Student: The target is N-acetylmuramoyl-L-alanine amidase from Alteromonas. The site is mostly loops, mixing charges of both signs with exposed backbone and hydrophobic side chains. How can a small helical binder complement all of these at once?

The target sequence is: MTQLTLPQFSFKLRDHYLIGENVSFKASPNTSGLFSANGPDTIVIHFTAGSSLHSSVDVLTNADSGVSAHFAIGRSGDIVQMLPTNRIAWHAGESVYAGRRGLNRYSIGIELDNAGQLKAKEDGLFESWFGSTYDESEVIAARHPHQSFKGYWHKYTDIQIAATMSLCRLLCEHYPISTVVGHDEIAPSRKVDPGPAFPMEELRKSLAQSTEKKESHSDKSSERGLHTQIRDKVIDVTSSQKRHVANVSANSLNVRTGPSILSPLVEPALYKGEVLNVLEKRGEWAKVSFTKTGWVNTHYINEISVRLPLKR

The starting minibinder, 71 residues long, is: MVTREEVLEVREEGKARLEEAERRAAEGDPEALEEYWDLQGRLQDFFEEFLILDPDREVTQEEVDRAMRVR

Tutor: We can follow it change by change. The structures here, and every verdict on whether binding rises, falls or holds, are computed rather than measured. Each trial alters the best binder so far, which we call the parent sequence.

Student: After Leu33→Phe, in the binder's second helix, how does it compare with the parent sequence?

Tutor: It is predicted to bind comparably. Leucine has no lasting contact with the target, and phenylalanine only grazes target Arg105 as the binder shifts position. Leu33 stays.

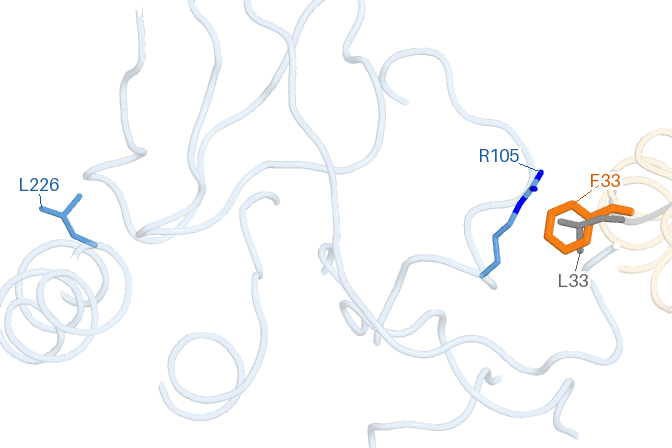
Leu33→Phe is shown near target Arg105 and Leu226, with the old side chain gray, the new one orange and target residues blue. Here and below, any dashes link polar atoms that lie close in one sampled model; the discussion ignores those that don't recur across predictions.

Student: Would I regret ordering Gln44→Lys, on the same helix?

Tutor: Probably; predicted binding gets far worse. Glutamine rests against target Trp90 and His91 and hydrogen-bonds to target Asn104 and the backbone of Trp90 and Gly93. With lysine, the binder cannot be placed reliably. An amide both donates and accepts hydrogen bonds, whereas lysine's side chain only donates, so it likely cannot sustain that network.

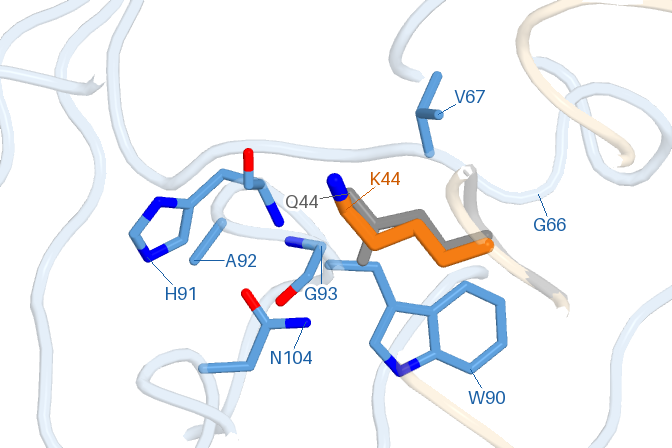
Gln44→Lys is overlaid on the earlier pose, among target Trp90, His91, Gly93 and Asn104.

Student: Where does Leu8→Phe, in the first helix, land relative to the parent sequence?

Tutor: Above it in predicted binding, so Phe8 is carried forward. The binder sits differently, but neither side chain steadily touches the target, so the contacts leave the gain unexplained.

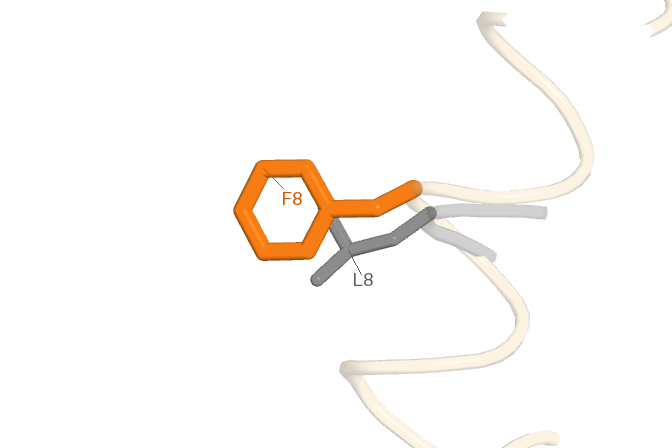
Leu8→Phe is shown with no target residue close enough to draw.

Student: Would Glu48→Arg, in the second helix, loosen the binder's grip?

Tutor: Yes, its predicted grip loosens greatly. Glutamate lies against target Val67 and forms a salt bridge with target Lys191, while the variant has no dependable binding arrangement. Reversing the charge plausibly turns that attraction into repulsion.

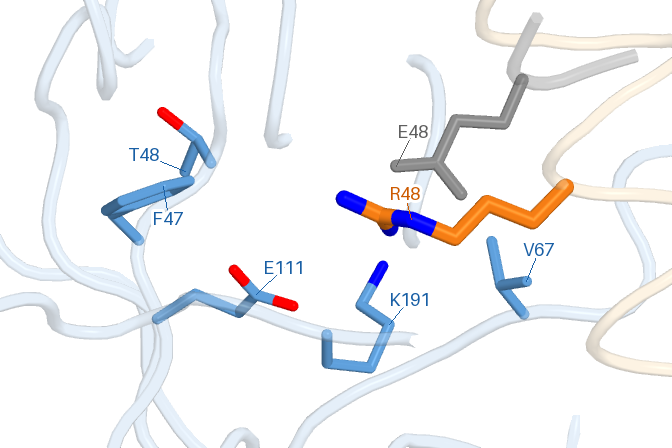
Glu48→Arg is shown with target residues including Val67, Glu111 and Lys191.

Student: How does the binder compare following Glu34→Phe, earlier in that helix?

Tutor: It is predicted to bind far worse than the parent sequence. Glutamate pairs with target Arg105, and with phenylalanine the binder's placement becomes uncertain. A neutral ring cannot form that salt bridge, which may account for the loss.

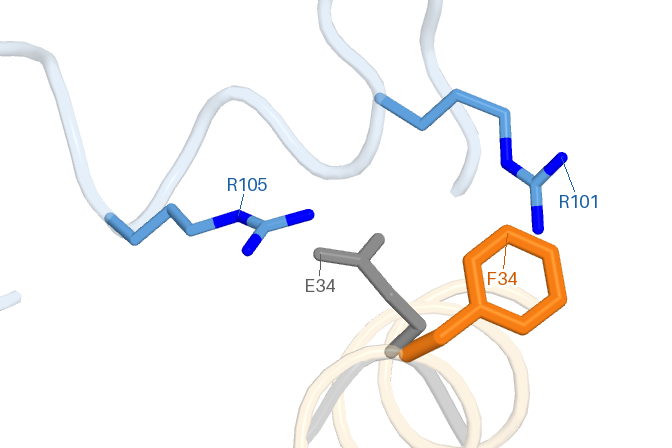
Glu34→Phe is overlaid on the earlier pose beside target Arg101 and Arg105.

Student: Is Arg42→Tyr, also in the second helix, an order I'd regret?

Tutor: Probably; binding is expected to weaken. Both side chains lean on target Glu94, though the binder moves. Arginine's positive charge presumably suits that acidic neighbour better than a neutral ring does.

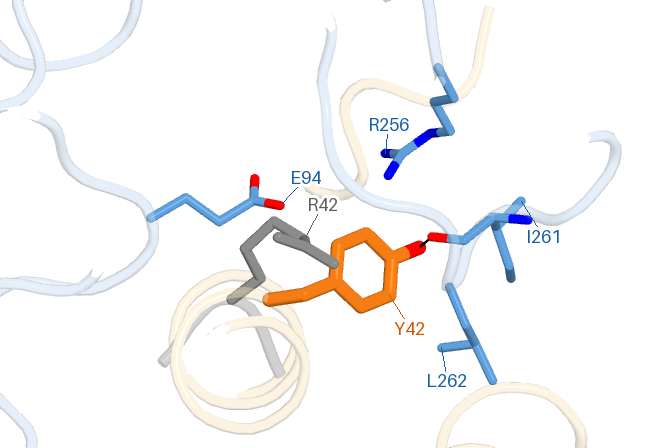
Arg42→Tyr is shown near target Glu94, Arg256, Ile261 and Leu262, with the old binder overlaid on the new pose.

Student: Where does Glu34→Lys land?

Tutor: Far below the parent sequence in predicted binding, with no trustworthy fit. Where glutamate makes a salt bridge to target Arg105, lysine would bring positive charges together, a likely source of repulsion.

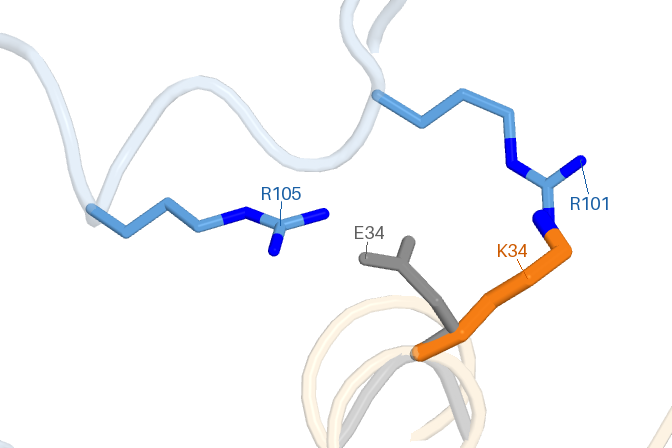
Glu34→Lys is overlaid on the earlier pose beside target Arg101 and Arg105.

Student: Would Gly41→Asn with Asp45→Glu, both in the second helix, cost any grip?

Tutor: Yes, the modelled grip is much weaker. In the parent sequence, Gly41 makes a backbone-to-backbone hydrogen bond with target Glu94. Binder Asp45 also bonds to that backbone, despite the nearby like charge, while nestling against target Gly93 and forming a salt bridge with target Arg190. The variant cannot be positioned with confidence. Larger side chains may crowd this loop, but neither change can be blamed alone.

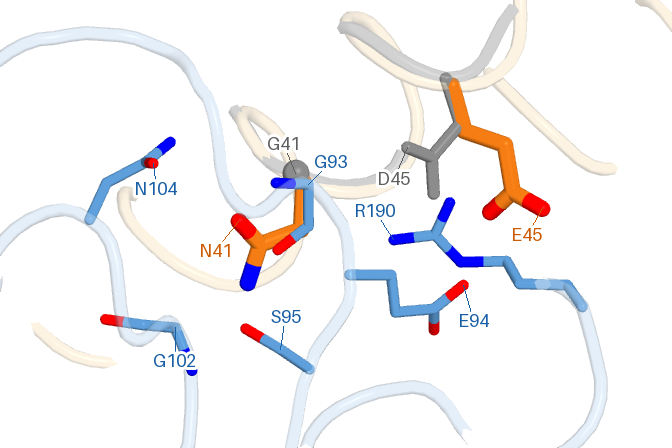
Gly41→Asn and Asp45→Glu are overlaid on the earlier pose near target Gly93, Glu94, Asn104 and Arg190.

Student: And with Gly41→Asp alone, how does binding compare?

Tutor: It is predicted to improve, and Asp41 joins the parent sequence. In place of glycine's backbone bond, aspartate fits against target Gly93 and Glu94 and hydrogen-bonds to target Asn104. The binder resettles, so its Lys15 forms a salt bridge with target Asp64, although its Glu12 also nears that acid. Meanwhile binder Gln40 loses its bond to Asn104, and binder Gln44 and Glu48 stop packing against target Gly93 and Val67, respectively. The new contacts apparently outweigh these costs.

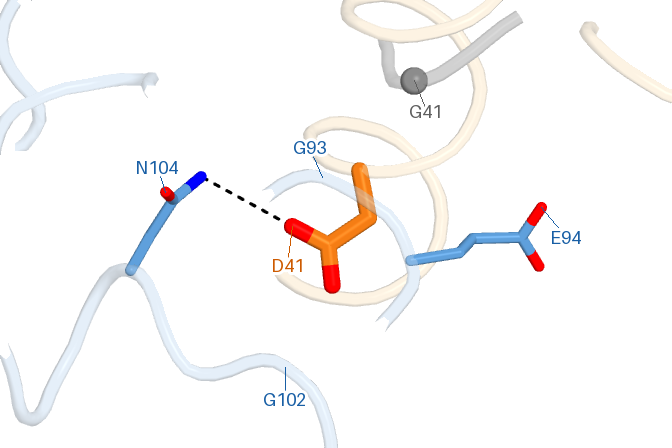
Gly41→Asp is shown with target Gly93, Glu94, Gly102 and Asn104.

Student: Would I regret Leu53→Tyr, at the end of the second helix?

Tutor: Not really; predicted binding is about the same. Tyrosine keeps leucine's contact with target Trp129, adds one with target Ala49 and hydrogen-bonds to the backbone of target Thr48. Binder Glu12 also moves away from target Asp64. These seemingly helpful differences bring no clear gain, so Leu53 stays.

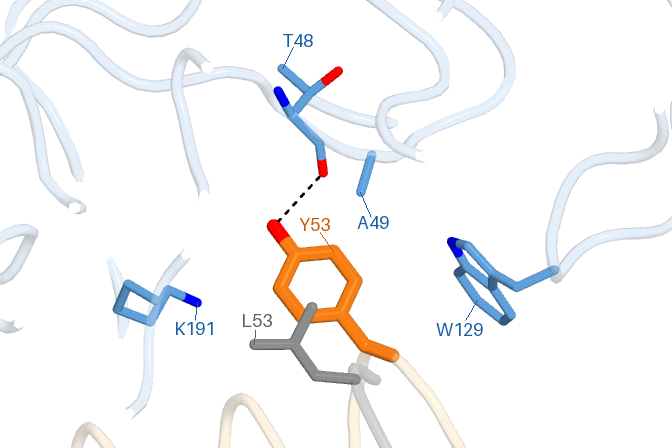
Leu53→Tyr is shown with target Thr48, Ala49, Trp129 and Lys191.

Student: Where does Arg11→Tyr, in the first helix, land when combined with Asp45→Asn?

Tutor: Far below the parent sequence, by prediction, and no reliable complex emerges. Binder Arg11 normally touches target Asp64 and hydrogen-bonds to its backbone, while binder Asp45 pairs with target Arg190. Each change removes a charge near an opposite one, so either could contribute.

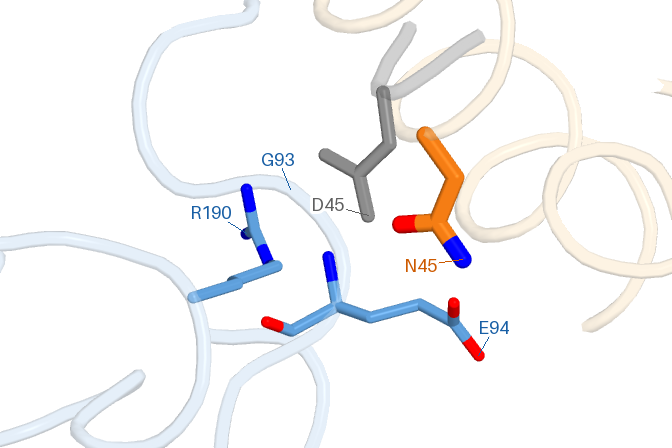
Asp45→Asn is overlaid on the earlier pose near target Gly93, Glu94 and Arg190.

Student: If Arg11→Glu were made by itself, would the binder lose grip?

Tutor: Yes, its grip is expected to loosen. Arginine's contacts with target Asp64 give way to one acid facing another. The binder shifts and its Glu12 leaves Asp64, but the lost bond and new repulsion probably matter more.

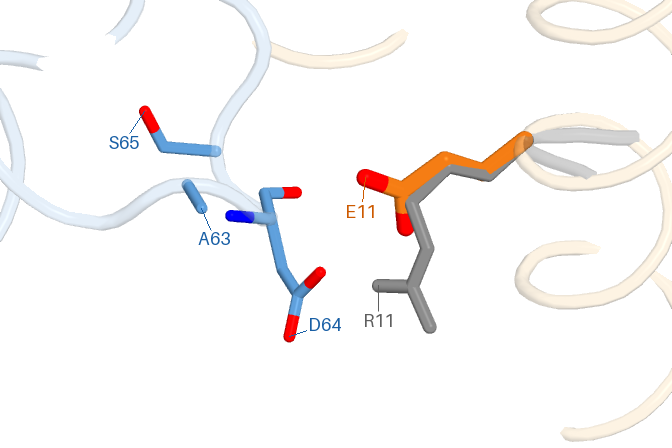
Arg11→Glu is shown near target Ala63, Asp64 and Ser65, with the old binder overlaid on the new pose.

Student: How does Glu34→Ser compare with the parent sequence?

Tutor: It is predicted to bind far worse. In the current parent sequence, Glu34 makes its salt bridge with target Arg101. Serine, short and neutral, holds no stable contact, and the binder moves. This suggests that avoiding bulk or positive charge here is not enough.

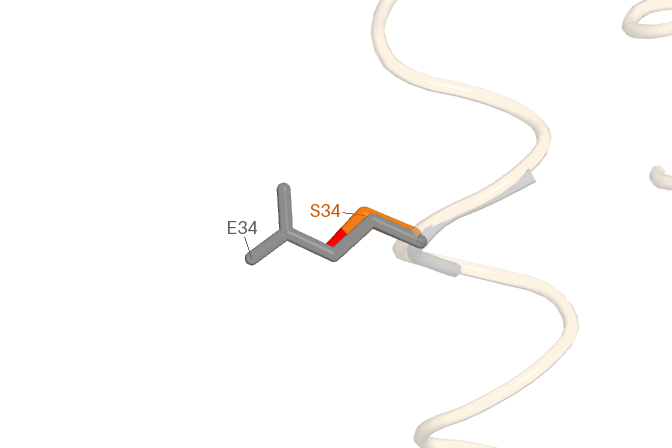
Glu34→Ser is shown with the old binder overlaid on the new pose and no target residue close enough to draw.

Student: Would I regret ordering Glu34→Tyr together with Trp37→Phe, one helical turn along?

Tutor: Probably; computed binding falls sharply. Tyrosine loses the bridge to target Arg101 and finds no steady partner. Phenylalanine keeps tryptophan's contacts with target Ile88 and Arg105 but not Ser32. As the binder shifts, its Arg66, in the third helix, loses a salt bridge to target Glu94, and its Glu12 leaves target Asp64. This trial cannot separate the two changes.

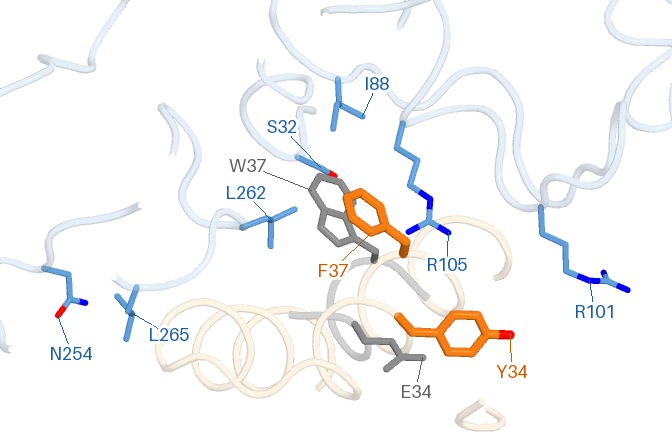
Glu34→Tyr and Trp37→Phe are shown with target residues including Ser32, Ile88, Arg101 and Arg105.

Student: Where does Glu34→Ile land?

Tutor: Below the parent sequence in predicted binding. Isoleucine offers no lasting contact in place of the bridge to target Arg101, and binder Asp41 loses its hydrogen bond to target Asn104. Every replacement tried at position 34 removes the negative charge, making that the likeliest shared cause.

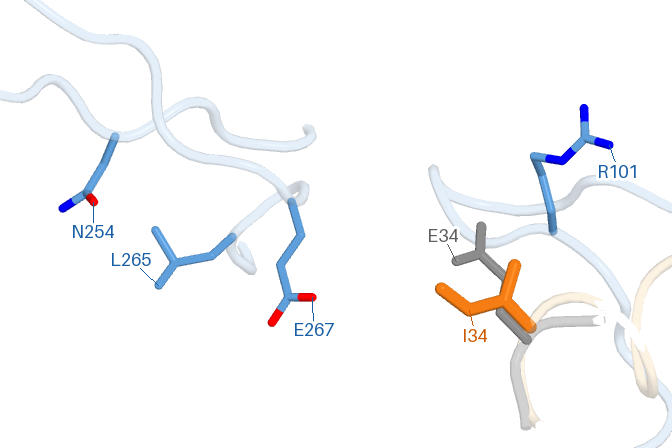
Glu34→Ile is shown with target Arg101, Asn254, Leu265 and Glu267.

Student: Would Glu19→Arg in the first helix, with Asp54→Asn in the loop after the second, loosen the grip?

Tutor: No, the predicted grip tightens, and both are kept. Neither position has a persistent target contact before or after, so the contacts offer no explanation. The binder becomes less negative overall, which might help, but neither change can take the credit alone.

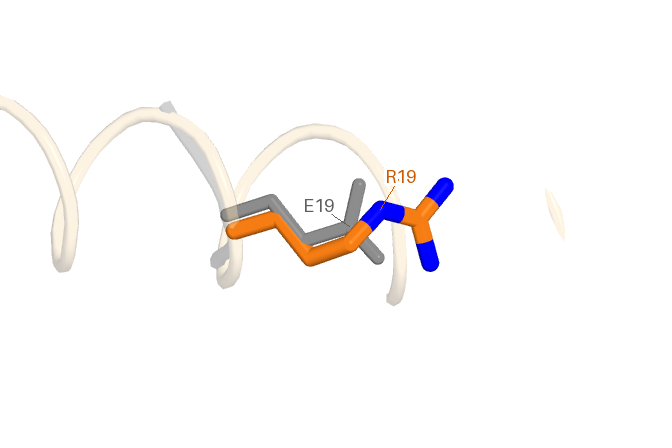
Glu19→Arg is shown with the old binder overlaid on the new pose and no target residue close enough to draw.

Student: Which design is best overall?

Tutor: The one carrying Leu8→Phe, Glu19→Arg, Gly41→Asp and Asp54→Asn. It is predicted to bind far better than the start, and its interface is modelled with confidence.

Its sequence is: MVTREEVFEVREEGKARLREAERRAAEGDPEALEEYWDLQDRLQDFFEEFLILNPDREVTQEEVDRAMRVR

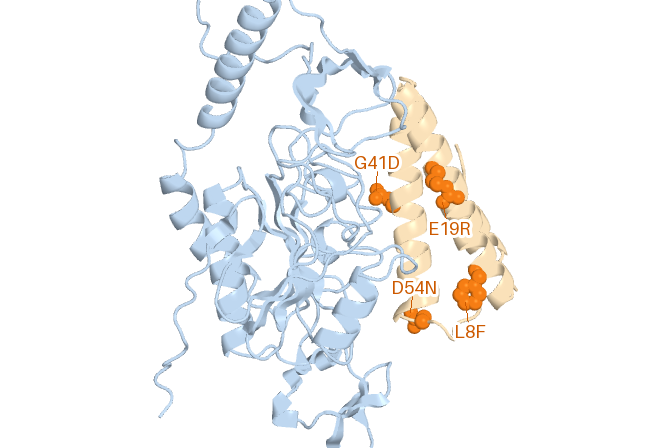
The final complex is shown with the target pale blue, the binder pale orange and side chains that differ from the start as orange spheres.

Student: So what does this target want from a binder?

Tutor: The predictions favor a second helix that presents acids to the target's basic residues: Asp38 to Arg101, Asp45 to Arg190 and Glu48 to Lys191. They also favor keeping binder Glu34, although its salt bridge appears in earlier complexes and not in the final one. Binder Gln44 supplies an amide for the target's loop backbone and, with Asp41, bonds to target Asn104. Positive side chains suit the target's acids, with Arg11 and Lys15 by Asp64, and Arg42 and Arg66 by Glu94.

Hydrophobic packing comes from binder Trp37 on target Ile88, Ile52 on target Val59 and Val67, and Leu53 on target Trp129. Some of this rests on modelled contacts alone, and binder Trp37 and Asp45 are only ever changed alongside another residue.

The predictions argue against reversing the charge at binder positions 11, 34 or 48, neutralizing 34 or 42, or putting lysine at 44. They also favor judging the whole complex, since extra contacts can bring no gain while changes with no direct contact can help.